Designing a minibinder against a Vibrio Cache 3/Cache 2 fusion domain-containing protein

The target is a Cache 3/Cache 2 fusion domain-containing protein from Vibrio, and the sequence used here may be only one domain of it. Cache domains are best known as the extracellular sensing modules of bacterial receptors. The binder is a minibinder of 86 residues. All structures and binding outcomes described here were computed, the outcomes from predicted interface scores, and none has been measured.

Target sequence: KAGQPYYAQIKLYGERYITYYAPIKDATGKVAGLSFIGLPVDQATQTLFDTLEEIKWGDTGYTIIVDNDENNLGKYLLHPAKSGSDSSILEVADYNGHKPFGQIFEQSSGLIRYPFEYQGNVGEKYLVYTEVPGWNWKLLGGTFIKEVTKGSDTLLTLIA

Starting binder sequence: MKITVIHPILQDLILNLVALFPQLDGPSITANLRNLKTGEEESLTIDLSDGSYSKEEIQEKLKEFKAEFEANADDDDEVEIELEIR

Predicted starting complex, target first:
């Protein structure tokens, strides 16, 4: 922990806690100690999900969390429509019928690109993903490629 | 594409994720940092047009920028990050 913040899960009194460790710096900017914030996992999870749901990925993109546990692999933990359902991202097919999402479980982070239909239109989607240390989840975010690069072009066209 | 994050645990994760997007027709990533208590602001733009940065180098630049800004902030200050991919 070379003077940078990090977080981890610990178990206390039969409950799991997510902890956040941040360096305390003196007036010269040197590390003088560590600060510690521990929250029960249920409360920390609710706070994270609420915050993640507010993040806008372009115009139509949203944040996804899926379970990385082999017994629940790909089960949606956070999704605007599928949170808490029995469905798995592993079952989702792209526009061409391929199921590309298995690769998110083959490495800790990366990117997938696939054709996807939304509201009658087909476009290429990018999703970036990373493991979430301590919780055994994959966090995914992204949107259509055209939305990633169009921020300056669409400012004046606030189309309903 | 703009992403705004205040929650400190999420900031590091979102920085890692943003750096993973491919370099499309947009030539830059801009990070704007704002101290919500003092109003101090700093901005870093990484020019991606020449393809000279690896994803790891982009991640390191963003993390170093955030760490430098936070070194000048009090521990109880809230720092907001706005990320724009263009």
């Amino acid at each position: 922990k070379a003077g940078q913040p990090y977080y981890a899960q610990i178990k206390l009194y039969g409950e799991r806690y997510i902890t956040y460790y941040a360096p305390i710096k003196d007036a010269t900017g040197k590390v003088a100690g560590l600060s510690f914030i521990g929250l029960p996992v249920d409360q920390a999870t609710q706070t994270l999900f609420d915050t993640l749901e507010e993040i806008k990925w372009g115009d139509t993109g949203y944040t996804i969390i899926v379970d990385n546990d082999e017994n629940n692999l790909g089960k949606y933990l956070l999704h605007p429509a599928k949170s808490g359902s029995d469905s798995s991202i592993l079952e989702v097919a792209d526009y061409n019928g391929h199921k590309p999402f298995g690769q998110i479980f083959e490495q800790s982070s990366g990117l997938i690109r696939y054709p996807f239909e939304y509201q009658g239109n087909v476009g290429e989607k990018y999703l970036v993903y990373t493991e979430v240390p301590g919780w055994n989840w994959k966090l995914l975010g992204g949107t259509f490629i055209k939305e990633v690069t169009k921020g300056s072009d669409t400012l004046l066209t606030l189309i309903a | 594409m703009k992403i705004t994050v205040i929650h400190p645990i999420l900031q590091d994760l979102i920085l890692n994720l943003v750096a993973l997007f491919p370099q499309l027709d947009g030539p830059s990533i801009t990070a704007n940092l704002r101290n919500l208590k003092t109003g101090e602001e700093e901005s870093l733009t990484i020019d991606l047009s020449d393809g000279s940065y690896s994803k790891e180098e982009i991640q390191e630049k963003l993390k170093e920028f955030k760490a430098e800004f936070e070194a000048n902030a009090d521990d109880d200050d809230e720092v907001e990050i706005e990320l724009e991919i263009r």

The site on the target combines several kinds of surface. One helix contributes Thr47, Leu48, Thr51 and Leu52, and the loop after it contributes Ile55, Lys56, Trp57 and Gly58. Neighboring strands supply Ser109 to Leu111, Tyr126, Val128 to Val132 and Leu139 to Thr143, while Tyr7 and Tyr20 lie on other strands. A further helix adds Ile145 and Glu147 to Thr149. Much of this surface is greasy or aromatic, with threonine hydroxyls scattered through it. The starting binder could not be placed on it with confidence, so its contacts cannot be described.

The first variant carried three mutations in the binder: Met1 to Pro and Thr4 to Val, both in the first strand, and Ile9 to Ala in the loop that follows. Together their predicted effect was negative. Neither the starting design nor the variant had a reliable predicted placement, so no contact explains the result and the three mutations cannot be separated. The starting design remained the parent.

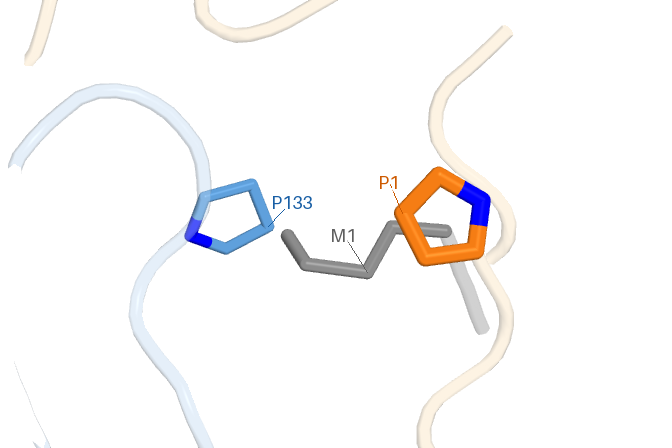
Close-up of the binder mutation Met1 to Pro, with the old side chain gray, the new one orange and target residue Pro133 blue; the old binder is laid onto the new pose. Dashes in these pictures mark polar contacts in a single prediction; the description keeps to bonds found in a majority of the models.

The next variant changed Leu13, in the first helix of the binder, to Gln. Predicted binding was stronger, and this variant became the parent. The complex could now be modelled with confidence, with Gln13 resting against target residues Thr130 and Pro133. A plausible reason is that a polar side chain is more at home than leucine beside the hydroxyl of Thr130, although no contacts were available for Leu13 to compare.

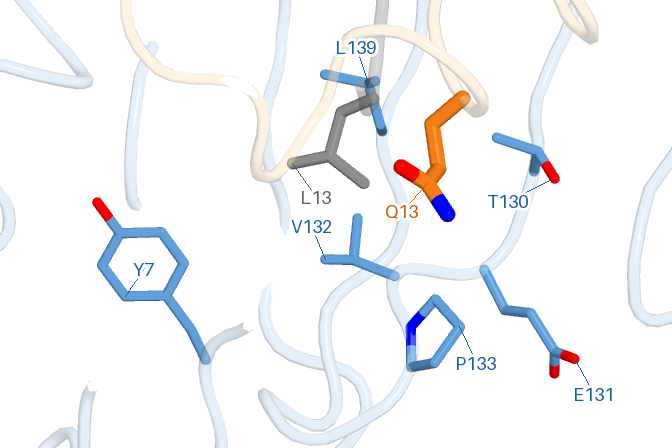
Close-up of the binder mutation Leu13 to Gln, with target residues Tyr7, Thr130, Glu131, Val132, Pro133 and Leu139.

Another triple variant combined Ile14 to Val in the first helix with Asp76 to Tyr and Asp77 to Gly in a distant loop. It was computed to be unfavorable, and the parent stayed in place. In the parent, Ile14 sat against target Ile55, while the two aspartates had no lasting contact with the target. The variant lost its confident placement. Valine is smaller than isoleucine and may have filled the space by Ile55 less well, but the loop mutations could equally be responsible.

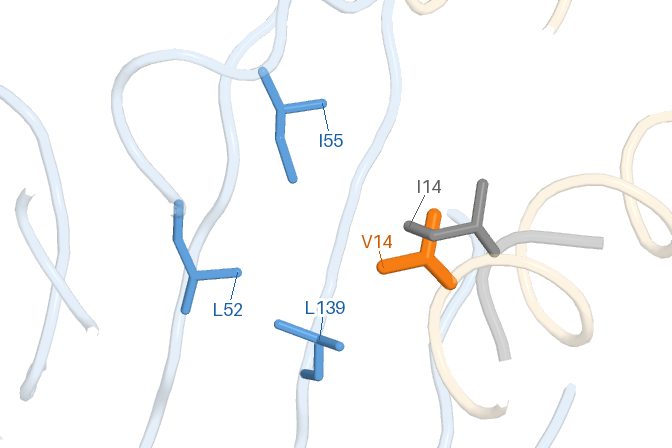
Close-up of the binder mutation Ile14 to Val, with target residues Leu52, Ile55 and Leu139.

Ile9, in the loop after the first strand, was then mutated to Lys on its own. Predicted binding was weaker, so the parent was kept. Ile9 had been nestled against Tyr7 and Leu48 of the target, and with lysine the model no longer settled on a dependable arrangement. The likely reason is that a charged side chain is a poor replacement for a greasy one between an aromatic ring and a leucine.

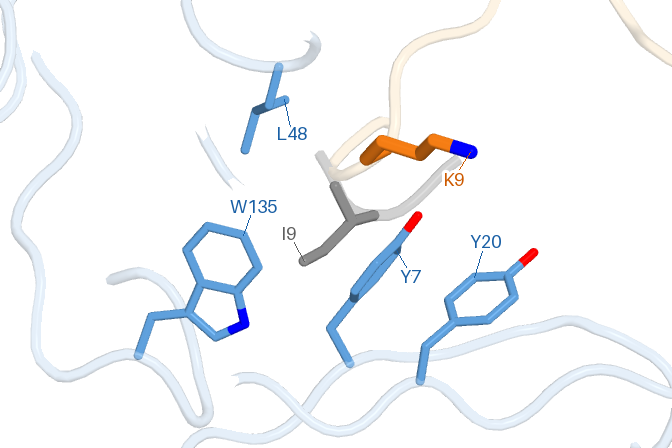
Close-up of the binder mutation Ile9 to Lys, with target residues Tyr7, Tyr20, Leu48 and Trp135; the variant is laid onto the earlier design's pose.

Three mutations came together in the following variant: Met1 to Glu in the first strand, Asn16 to Asp in the first helix, and Leu24 to Glu in the loop after that helix. Their combined predicted effect was positive, and the variant became the new parent. Met1 had touched Trp57 of the target, and Glu1 touched nothing steadily. Residue 16 made no steady contact in either form. Leu24 had lain against Tyr126 and Thr149; Glu24 kept Thr149, lost Tyr126 and formed a backbone-to-backbone hydrogen bond with Val148. The binder also shifted, bringing His7 onto Leu48, Leu10 onto Leu139 and Ile14 onto Leu52, while Ile9 lost Leu48 and Leu20 lost Gly110. The gain may come from the new bond or from the shift, and it cannot be assigned to any one mutation.

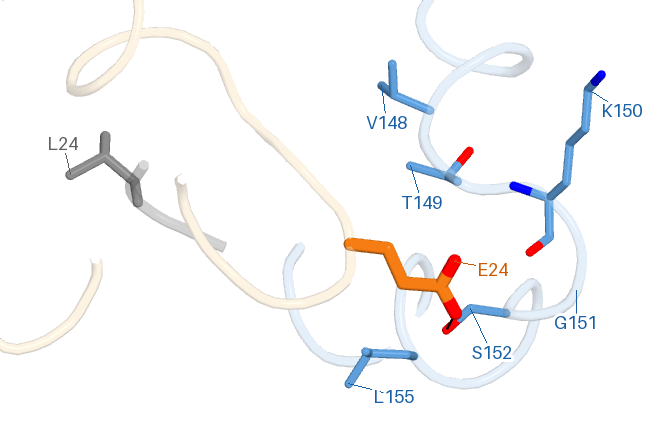
Close-up of the binder mutation Leu24 to Glu, with target residues Val148, Thr149, Lys150, Gly151, Ser152 and Leu155; the old binder is laid onto the new pose.

Lys55, in the second helix of the binder, was changed to Tyr. This was computed to be strongly unfavorable, and the parent was retained. Lys55 had no steady contact with the target, yet the variant could not be placed confidently. The contacts therefore do not explain the loss; an effect on the binder's own fold is possible but was not shown.

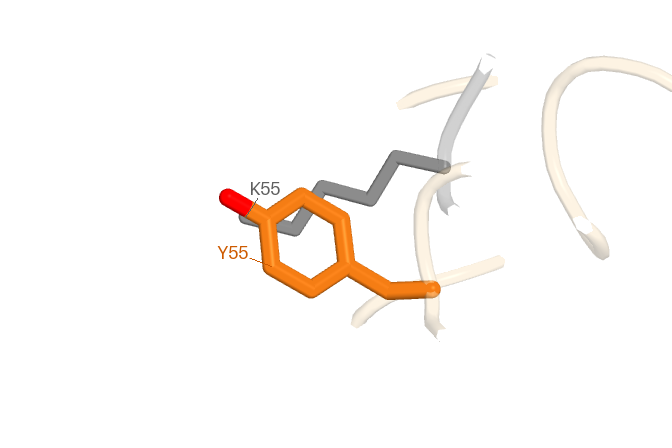
Close-up of the binder mutation Lys55 to Tyr, with the variant laid onto the earlier design's pose and no target residue close enough to be drawn.

A double variant came next, with Glu1 to Met in the first strand and Gly26 to Ile in the loop after the first helix. Predicted binding was stronger, and the variant replaced the parent. Where Glu1 had made no steady contact, Met1 lay against Trp57, Gly58 and Val148 of the target, while Ile26 only grazed Val148. The binder moved again: the backbone of Lys2 hydrogen-bonded to that of Gly58, Ile3 reached Trp57 and Ile9 returned to Leu48, whereas His7 left Thr47 and Leu48 and Ile9 left Trp135. A greasy side chain suits the surroundings of Trp57 and Val148, which probably helped, but the two mutations were not tested apart.

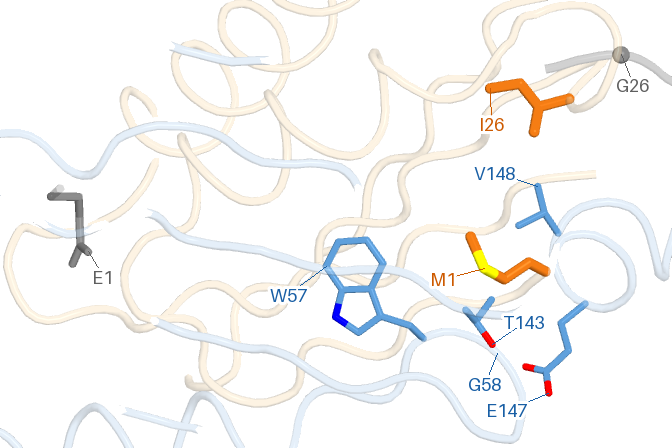
Close-up of the binder mutations Glu1 to Met and Gly26 to Ile, with target residues Trp57, Gly58, Thr143, Glu147 and Val148; the old binder is laid onto the new pose.

Leu20, near the end of the first helix, was mutated to Lys. The predicted effect was negative, and the parent stood. Leu20 had covered Gly110 and Val128 of the target; Lys20 kept Val128, lost Gly110 and gained a hydrogen bond to Ser109. That bond apparently did not repay the cost of putting a charge where a greasy side chain had been.

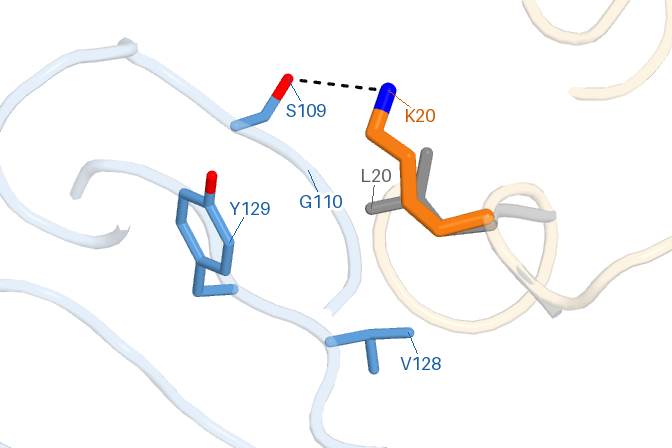
Close-up of the binder mutation Leu20 to Lys, with target residues Ser109, Gly110, Val128 and Tyr129.

In the loop after the first strand, Pro8 was replaced by Arg. Predicted binding was much weaker, and the parent was unchanged. Pro8 had no steady contact with the target, but the variant lost its confident placement. Arginine is larger, charged and lacks proline's rigidity, any of which might disturb this loop, though the contacts do not show which mattered.

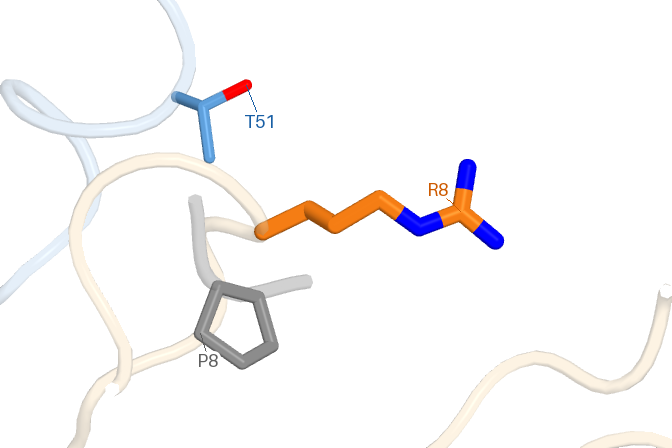
Close-up of the binder mutation Pro8 to Arg, with target residue Thr51; the variant is laid onto the earlier design's pose.

Val5, in the first strand, was changed to Tyr. This was computed to be favorable, and the variant became the parent. Val5 had met only Ile55 of the target, whereas Tyr5 covered Thr51, Leu52 and Ile55. With a small shift in the binder, Ile3 also reached Ile55, and His7 contacted Leu48 and hydrogen-bonded to Thr47. The backbone bond between Lys2 and Gly58 was lost, as was the contact of Leu10 with Leu52. The larger aromatic side chain probably helped by covering more of this mostly greasy patch.

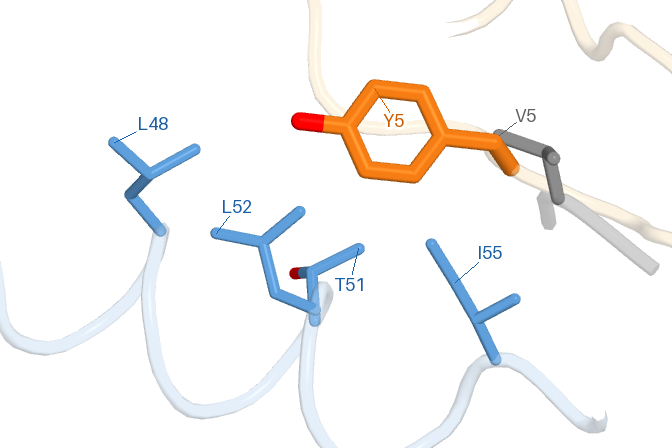
Close-up of the binder mutation Val5 to Tyr, with target residues Leu48, Thr51, Leu52 and Ile55; the old binder is laid onto the new pose.

Lys2, also in the first strand, was mutated to Tyr. The predicted effect was neutral, and the parent was kept. Both side chains made only marginal contact with target Lys56, so there was little for the mutation to alter. Ile26 lost its contact with Val148, with no visible penalty.

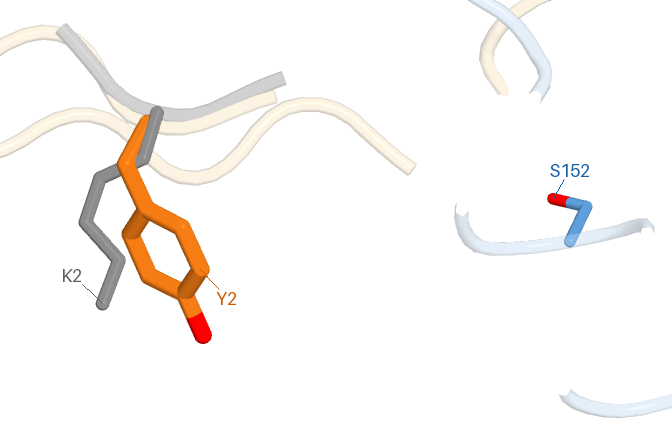
Close-up of the binder mutation Lys2 to Tyr, with target residue Ser152.

Position 13 was revisited, this time with Gln13 to Tyr. Predicted binding was weaker, and the parent remained. Tyr13 held on to Thr130 of the target and added Val132, but Ile3 lost Ile55 and Tyr5 lost both Thr51 and Leu52. The bulkier ring may have been accommodated at the expense of the first strand's contacts.

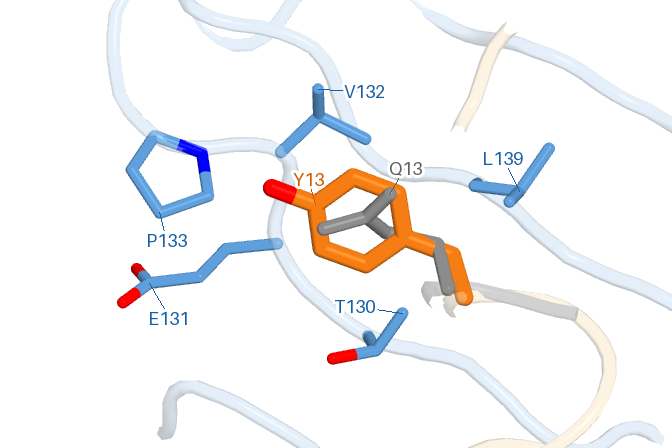
Close-up of the binder mutation Gln13 to Tyr, with target residues Thr130, Glu131, Val132, Pro133 and Leu139.

Glu84, in the fourth strand of the binder, was changed to Ser. Predicted binding was essentially unchanged, and the parent was retained. Neither residue had a steady contact with the target, which fits the result. The contact between Ile26 and Val148 disappeared here too, again without a noticeable cost.

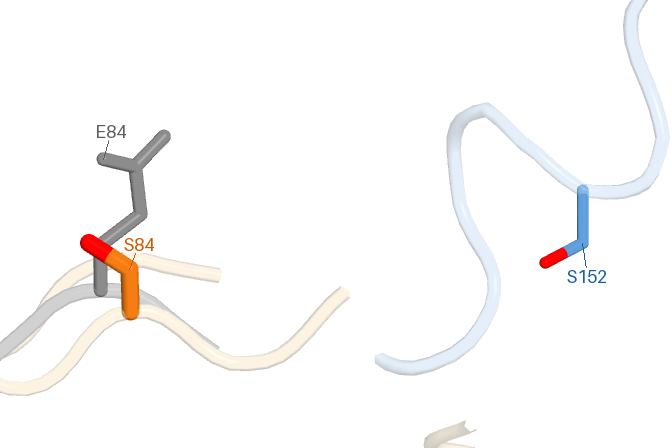
Close-up of the binder mutation Glu84 to Ser, with target residue Ser152.

A further double variant paired Gln13 to Ile in the first helix with Ile26 to Asp in the loop after it. Together they were computed to be strongly unfavorable, and the parent held. Gln13 had rested on Thr130 and Ile26 on Val148; the variant had no reliable placement. Isoleucine gives up polarity near Thr130, and aspartate puts a charge near Val148, so either could have contributed.

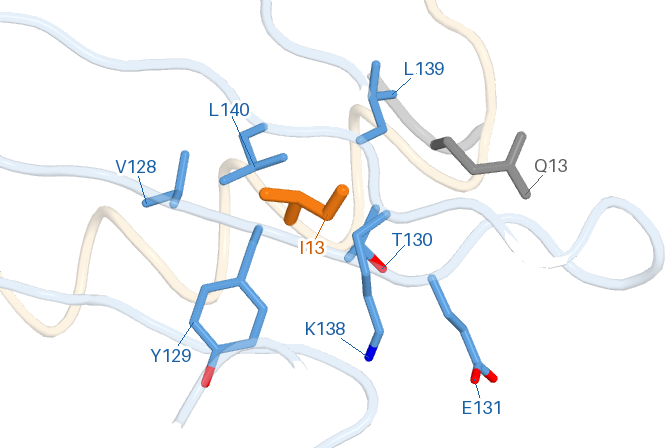
Close-up of the binder mutation Gln13 to Ile, with target residues Val128, Tyr129, Thr130, Glu131, Lys138, Leu139 and Leu140; the variant is laid onto the earlier design's pose.

His7, in the loop after the first strand, was mutated to Gln. Predicted binding was much weaker, and the parent was not replaced. His7 had hydrogen-bonded to Thr47 and lain against Thr47, Leu48 and Thr51 of the target; Gln7 kept no steady contact. Ile3 also lost Ile55, and Tyr5 lost Thr51 and Leu52, while Leu10 gained Leu52. Glutamine can hydrogen-bond as well, so the aromatic ring of histidine probably matters here.

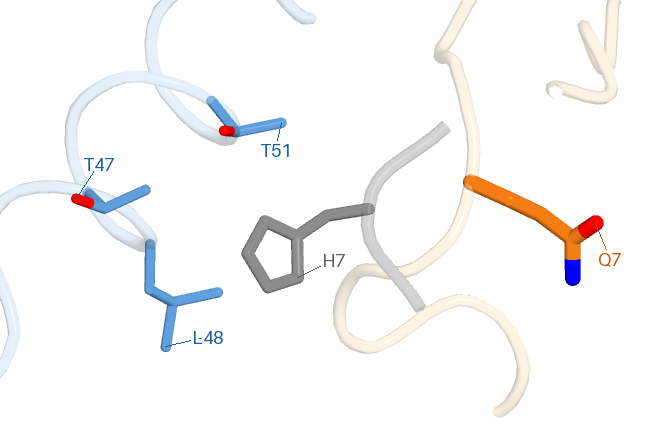
Close-up of the binder mutation His7 to Gln, with target residues Thr47, Leu48 and Thr51.

The best design overall was therefore the Val5 to Tyr variant. Relative to the starting sequence it carries Tyr5, Gln13, Asp16, Glu24 and Ile26, with Met1 restored, and its predicted binding is far stronger than that of the start.

Final binder sequence: MKITYIHPILQDQILDLVALFPQEDIPSITANLRNLKTGEEESLTIDLSDGSYSKEEIQEKLKEFKAEFEANADDDDEVEIELEIR

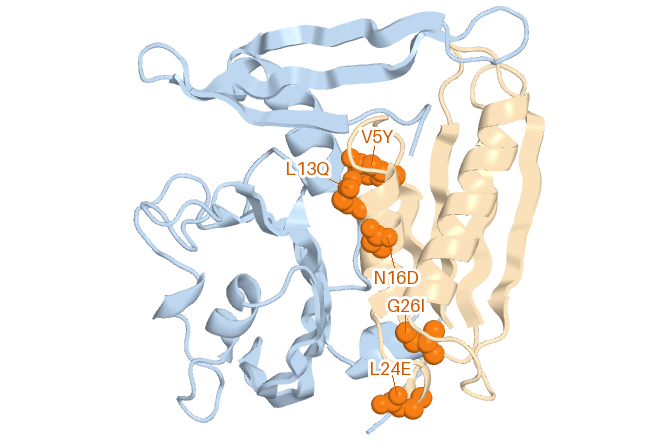
The whole final complex, with the target pale blue, the binder pale orange and the side chains that differ from the start shown as orange spheres.

The predictions favor a binder that lays a greasy and aromatic first strand along the target's Thr51 to Gly58 region. Tyr5 is the clearest case, and Met1 and Ile3 lie against Trp57, though the benefit of Met1 was never isolated. In the next loop, position 7 favors histidine beside Thr47, Leu48 and Thr51, and position 9 favors a greasy side chain among Tyr7, Tyr20, Leu48 and Trp135. On the first helix, position 20 should stay greasy against Gly110 and Val128, and position 13 favors glutamine by Thr130 over leucine or tyrosine, and probably over isoleucine. Leu17 and Phe21 also fill much of the modelled interface around Trp57 and Val128, but they were never varied. Asp25 hydrogen-bonds to Tyr126 and is likewise untested. The value of Glu24 and Ile26 remains uncertain, because each arrived with other mutations. What to avoid is a lysine at position 9 or 20, and changes such as Pro8 to Arg or Lys55 to Tyr, which were predicted to be costly even though the original residues had no steady contact with the target.